The target is the arabinose-binding domain-containing protein of the alpha-L-arabinofuranosidase B type from Streptomyces.

Target sequence: MPSPAASPTKGASDPKPAVVQRSVQSANYPDRYWHLSNGYVRLDAIGSGPEQREDSTFTLVKGLANSSCYSFLTSDGTYLRHRSFVLVKQRNDGSSLFQQDATFCARASYSGTVMLESVNYPGYFLRHERFQLKLERYEYSGQYRADSTFRLVEGLA

Starting binder: SPFESDEEESEWFEHIFDRILDHAAPGMEEAKKKIREEFKKLMEELRKAKSEEEKRKVFEEFLKKVEKLNPEVYKKIKDNLEFLFELYLEFNK

The predicted pose of the binder on its target:
Amino acid sequence: MPSPAASPTKGASDPKPAVVQRSVQSANYPDRYWHLSNGYVRLDAIGSGPEQREDSTFTLVKGLANSSCYSFLTSDGTYLRHRSFVLVKQRNDGSSLFQQDATFCARASYSGTVMLESVNYPGYFLRHERFQLKLERYEYSGQYRADSTFRLVEGLA
Amino acid sequence: SPFESDEEESEWFEHIFDRILDHAAPGMEEAKKKIREEFKKLMEELRKAKSEEEKRKVFEEFLKKVEKLNPEVYKKIKDNLEFLFELYLEFNK
Repeated sequence: MPSPAASPTKGASDPKPAVVQRSVQSANYPDRYWHLSNGYVRLDAIGSGPEQREDSTFTLVKGLANSSCYSFLTSDGTYLRHRSFVLVKQRNDGSSLFQQDATFCARASYSGTVMLESVNYPGYFLRHERFQLKLERYEYSGQYRADSTFRLVEGLA
Repeated sequence: SPFESDEEESEWFEHIFDRILDHAAPGMEEAKKKIREEFKKLMEELRKAKSEEEKRKVFEEFLKKVEKLNPEVYKKIKDNLEFLFELYLEFNK
């Protein structure tokens, strides 16, 4: 069992934001990816179907509220944002709140992986629970780190 | 439904609700305890409801109970609760 890790902090090795198409692979479930389904984000195994591959591929853009962070643009022109601590898609309404809710800052975890911290909820990271993506306050435990650690990989689409 | 059981779904929504309450009402432990008890009852009533109309009625009654228990907390969490309810309906259609 991996030891509980110290809270991830912003460091010199943090990935810099780019405009690229990526899928988000779970580190502890490496056969599963973020998958947009009915407006919310699951962690699913993705087959060869073009729709599910498109729904698991996001365009990473400069964070709407912080250009050193990311926002996740979907193929239908919406963004991923936290809302009520759940990761969902929504259109950009131009508000400061939306733009903050849609901005996540990558923090290096272990080799080739990141944790994704909310820009407006410092100390809260995206994690999966029962294969649904949610936003949760950092806990120094192996399980939290495992559930909140992801790889930004070549888009499956 | 993305859950394997009604219990798994209820636990997931209760955990999210706990995060909403703790964020909105730090340190208000007695009020939060009463509101959590009402949320657990809500989840049980939603599982019994047969139609979306009945589910909406159950949810509206829950909101009234939260408002009566603590109007200040109610104002802070109402929008989040309405969003969670719509998510519940989506998961169960």

All structures and shifts in binding described here were predicted, and none was measured.

The first round made two changes in the binder's helix 4, F83L and E90D. F83 had rested against the target's R83 and V88, and E90 against its N38. With this pair, predicted affinity fell sharply. The variant could not be placed reliably on the target, and the loss could not be assigned to either shortened side chain.

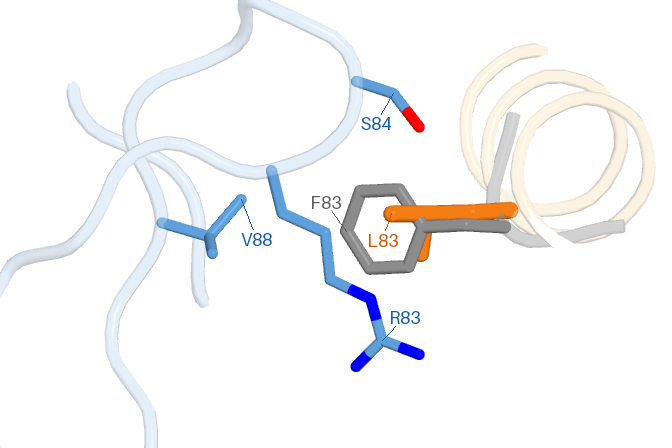
F83L is shown near the target's R83, S84 and V88, with the old side chain gray, the new one orange and target residues blue. Each close-up shows one of several predicted models, with close polar atoms joined by dashes; the discussion ignores those that don't recur across predictions.

Round two combined I20A, H23F and F83D. In helix 1, I20 and H23 had both touched the target's F85, and H23 also hydrogen-bonded to its Y121; F83 lay against the target's R83 and V88. Modelled engagement of the target waned greatly. No dependable complex emerged. Lost nonpolar surface, the missing hydrogen bond or a charge beside the target's valine could each have contributed.

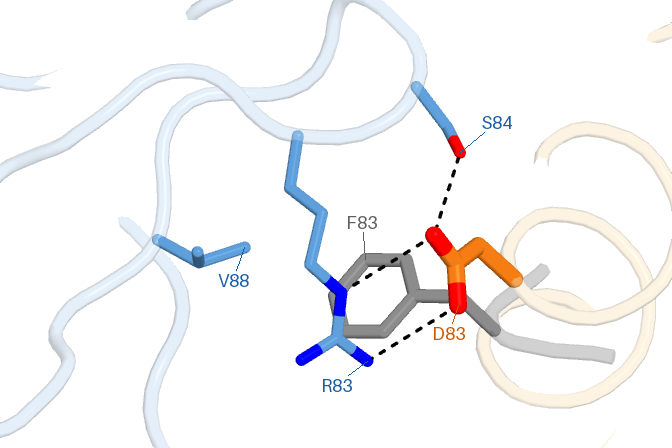
F83D is shown with the target's R83, S84 and V88.

Round three tried N80R and L84F in helix 4. N80 had hydrogen-bonded to the target's S84 through both side chain and backbone, while L84 only grazed the target's V86. When the binder carried both, its affinity was expected to fall. Its position on the target became uncertain. Both replacements were bulkier, so crowding was one possible cause.

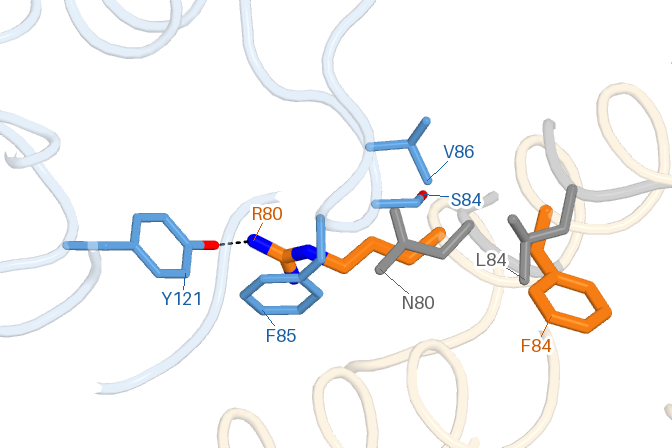
N80R and L84F are shown with the target's S84, F85, V86 and Y121.

Round four made the single change W12F in helix 1. The tryptophan had touched the target's V86, E129, R130 and Q132 and donated a hydrogen bond to the E129 backbone. With phenylalanine there, predicted affinity decreased. No trustworthy structure resulted, but the smaller ring has no NH to donate, so both the size and the hydrogen bond of tryptophan probably mattered.

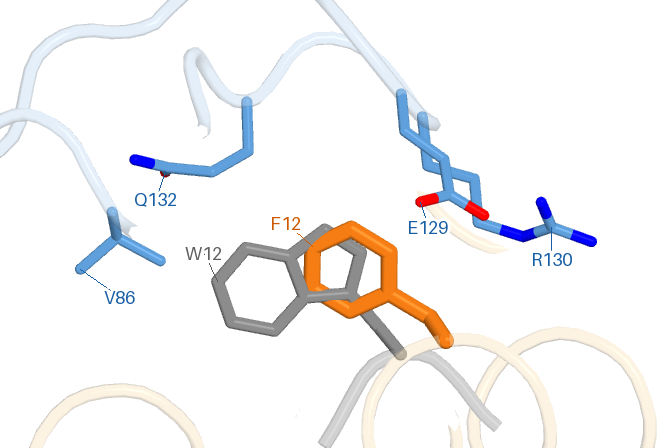
W12F is shown with the target's V86, E129, R130 and Q132.

Round five paired L84I with L87R. L84 had brushed the target's V86, and L87 had sat against its Y40 and V86. Computed engagement weakened greatly. The binding arrangement was unresolved. A long, charged arginine may have suited this nonpolar patch poorly, though the β-branched isoleucine could also have disturbed the helix.

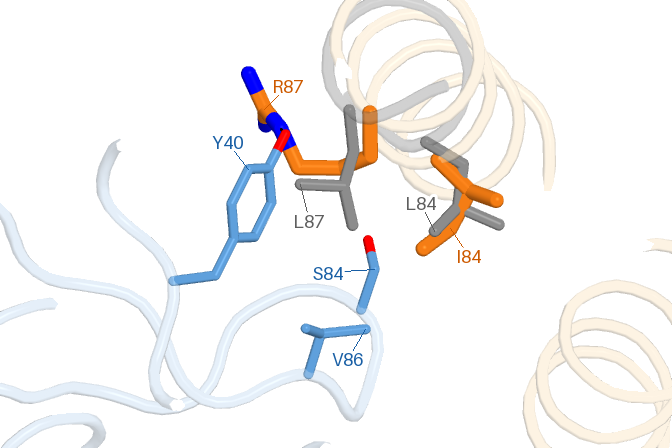
L87R and L84I are shown with the target's Y40, S84 and V86.

Round six introduced F91E near the end of helix 4, where the phenylalanine had leaned on the target's Y40. A binder carrying it was predicted to have lower affinity. It found no reliable placement, perhaps because a carboxylate, which prefers water, made a poor cover for the tyrosine ring.

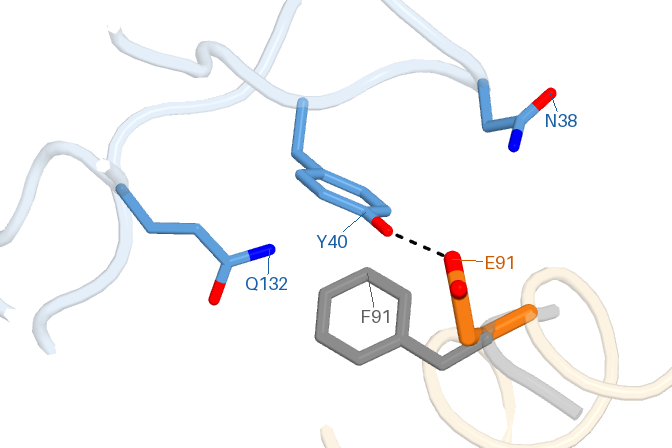
F91E is shown with the target's N38, Y40 and Q132.

Round seven tested F83L alone, replacing the ring that met the target's R83 and V88. Predicted affinity dropped steeply. The complex was again uncertain, and this change was evidently enough to account for the first round's result. Leucine is also hydrophobic, so the site seemed to need the ring itself, whose broad face can lie along an arginine.

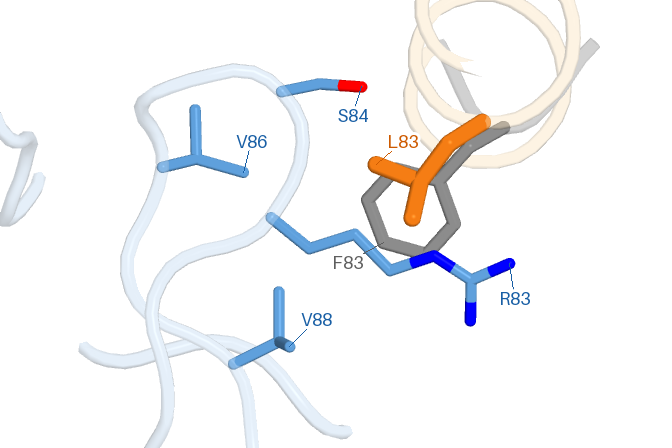
F83L is shown with the target's R83, S84, V86 and V88.

Round eight brought H15R in helix 1 and E90I in helix 4. H15 had hydrogen-bonded to the target's E129, and E90 had touched its N38. Modelled engagement intensified, and this variant replaced the starting binder as the best design so far. R15 formed a salt bridge with E129, despite the target's positive R130 and K134 nearby, while I90 settled against the target's Y40. Either the charge pair or the new nonpolar contact might have supplied the gain.

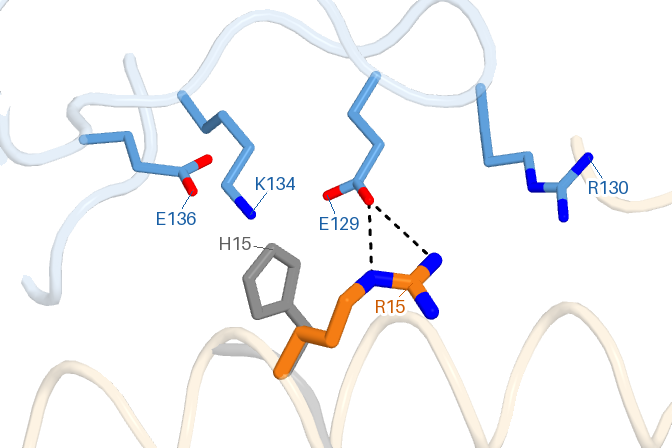
H15R is shown with the target's E129, R130, K134 and E136.

Round nine made R19Q in helix 1. The arginine had touched the target's F85 and formed a salt bridge with its E136. With glutamine, affinity was expected to rise substantially, and the change joined the best design so far. Q19 still touched both residues and now hydrogen-bonded to the backbone of the target's L135 and R137; the binder's I16 also shifted from V86 to F85. An amide can both donate and accept hydrogen bonds, which probably suited this exposed strand better than a second positive charge one turn from R15.

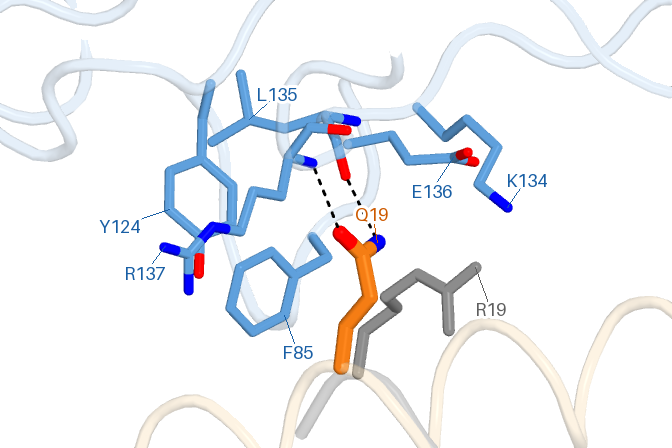
R19Q is shown with the target's F85, Y124, K134, L135, E136 and R137.

Round ten tried L87A, trimming the leucine that touched the target's Y40 and V86. Predicted affinity stayed about the same, and the change was not kept. A87 reached only Y40, while the binder's W12 gained contact with the target's K134 and its F91 with Q132. Those adjustments may have offset the lost bulk.

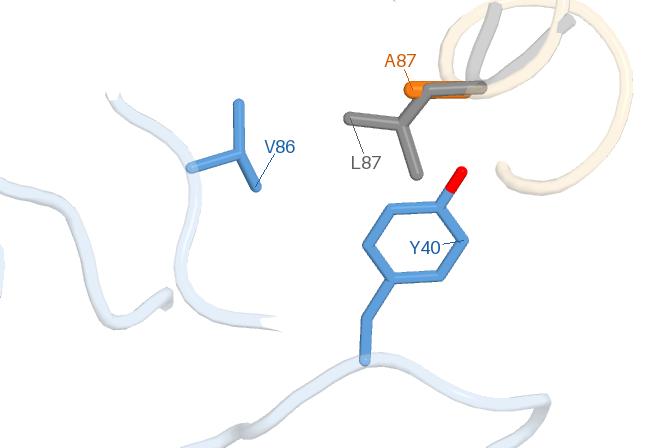
L87A is shown with the target's Y40 and V86.

Round eleven combined E8L with L87H. In helix 1, E8 had formed a salt bridge with the target's R130, while L87 lay against the target's Y40 and V86. Computed engagement waned. L8 still touched R130 but could not pair with its charge; H87 kept both of the leucine's partners, and the binder's F91 reached Q132. The lost bridge was a plausible cause, as was a polar ring in a nonpolar patch.

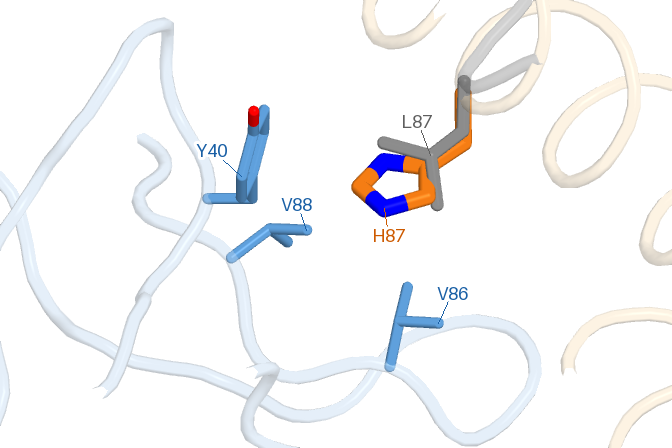
L87H is shown with the target's Y40, V86 and V88.

Round twelve made R15L and I16M in helix 1. By then R15 formed salt bridges with the target's E129 and E136, and I16 touched its F85 and K134. A binder carrying both changes was predicted to lose much of its affinity. M16 kept its partners and Q19 gained a hydrogen bond to K134, but L15 scarcely reached E129. The binder's W12 also lost its V86 contact and its bond to the E129 backbone, and its F3 left R130. Removing the charge pairs may have loosened this whole stretch, although methionine could have shared the blame.

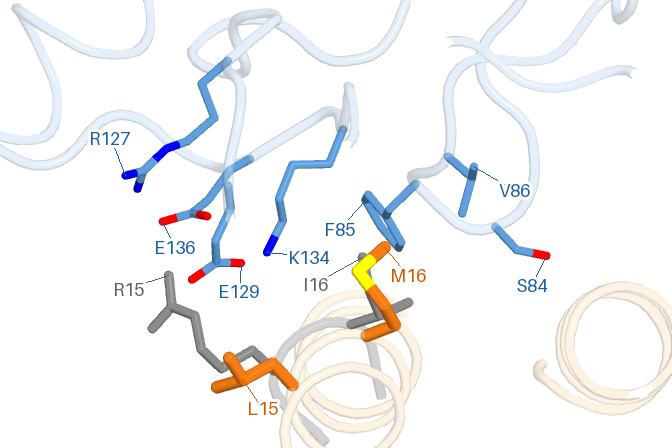
I16M and R15L are shown with the target's S84, F85, V86, R127, E129, K134 and E136.

Round thirteen combined E8R, R15M and F83L. E8 had paired with the target's R130, R15 with its E129 and E136, and F83 had rested on its R83 and V88. Predicted affinity decreased sharply. No credible complex was obtained. F83L had already been costly alone, so little could be learned about the other two, though both removed salt bridges.

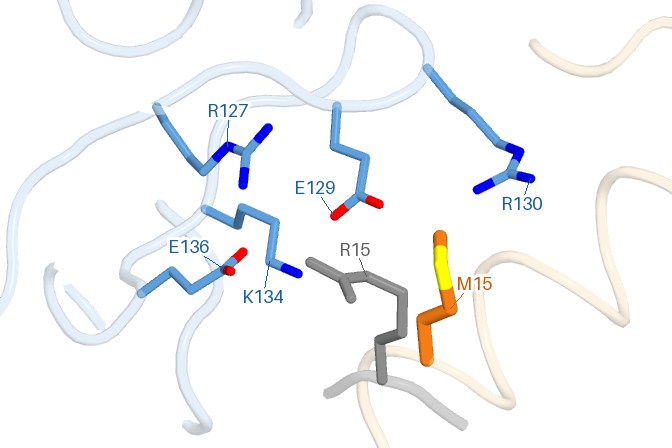
R15M is shown with the target's R127, E129, R130, K134 and E136.

Round fourteen changed helix 4 with N80D, I90K and F91M. N80 had hydrogen-bonded to the target's S84, and I90 and F91 had both touched its Y40. Modelled engagement strengthened, and all three entered the best design so far. D80 kept the side-chain bond to S84 but not the backbone one, the backbone of K90 bonded to the target's N38, and M91 stayed against Y40. The binder's I16 regained V86, and its F83 reached S84. The helices may have seated better, but no single change could be credited.

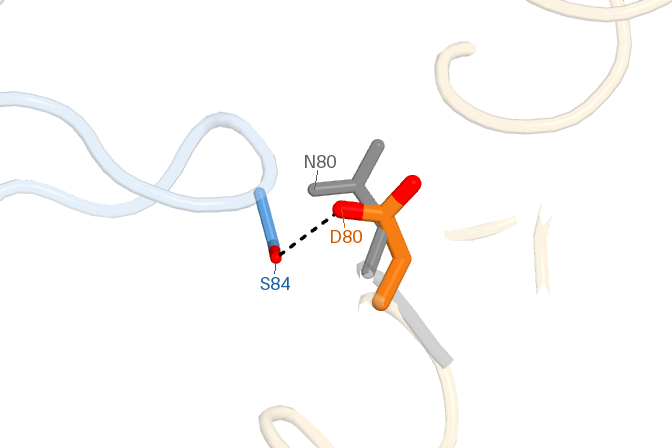
N80D is shown with the target's S84.

Round fifteen tried E11Q in helix 1, where the glutamate had formed a salt bridge with the target's R130. With this change, affinity was expected to hold roughly steady, and E11 was retained. Q11 made only faint contact with R130, and the binder's P2 picked up the target's Y40. The bridge seemed dispensable, perhaps because E8 also paired with that arginine.

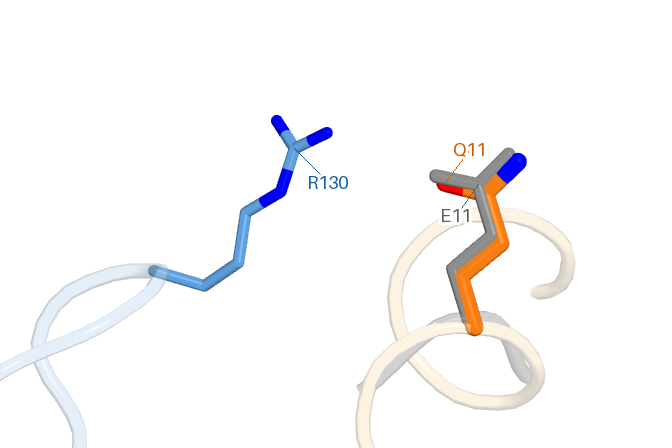
E11Q is shown with the target's R130.

The best design overall came from round fourteen and carried H15R, R19Q, N80D, E90K and F91M. It had a confidently modelled interface and was predicted to bind far better than the starting binder.

Final binder: SPFESDEEESEWFERIFDQILDHAAPGMEEAKKKIREEFKKLMEELRKAKSEEEKRKVFEEFLKKVEKLNPEVYKKIKDDLEFLFELYLKMNK

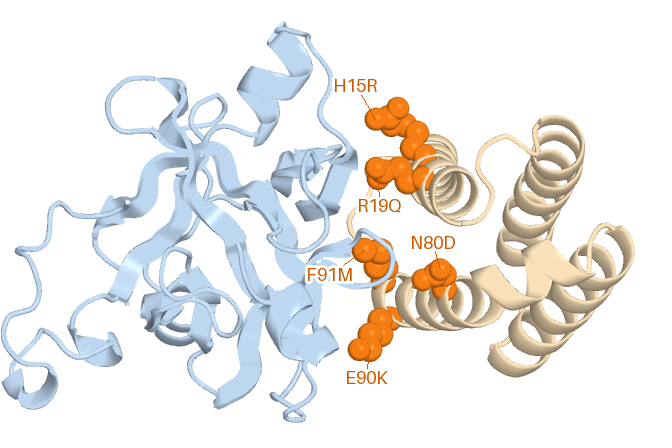
The final complex is shown with the target pale blue, the binder pale orange and the side chains that differ from the start as orange spheres.

On helix 1, the predictions favored tryptophan at 12, bonded to the backbone of the target's E129, and glutamine at 19, bonded to the backbone of its L135 and R137. With less certainty, they favored arginine at 15 for the target's E129 and E136 and glutamate at 8 for its R130; the charge at 11 appeared optional. The binder's I16, I20 and H23 covered the target's F85, but none was tested alone.

On helix 4, the predictions favored phenylalanine at 83 against the target's R83 and V88, and nonpolar side chains facing its Y40: leucine or alanine at 87, and methionine or phenylalanine at 91. A short hydrogen-bonding residue at 80 suited the target's S84, while position 90 accepted quite different side chains. The predictions argued most clearly against smaller side chains at 12 or 83 and glutamate at 91, and more tentatively against nonpolar residues at 15, arginine at 80, and arginine or histidine at 87.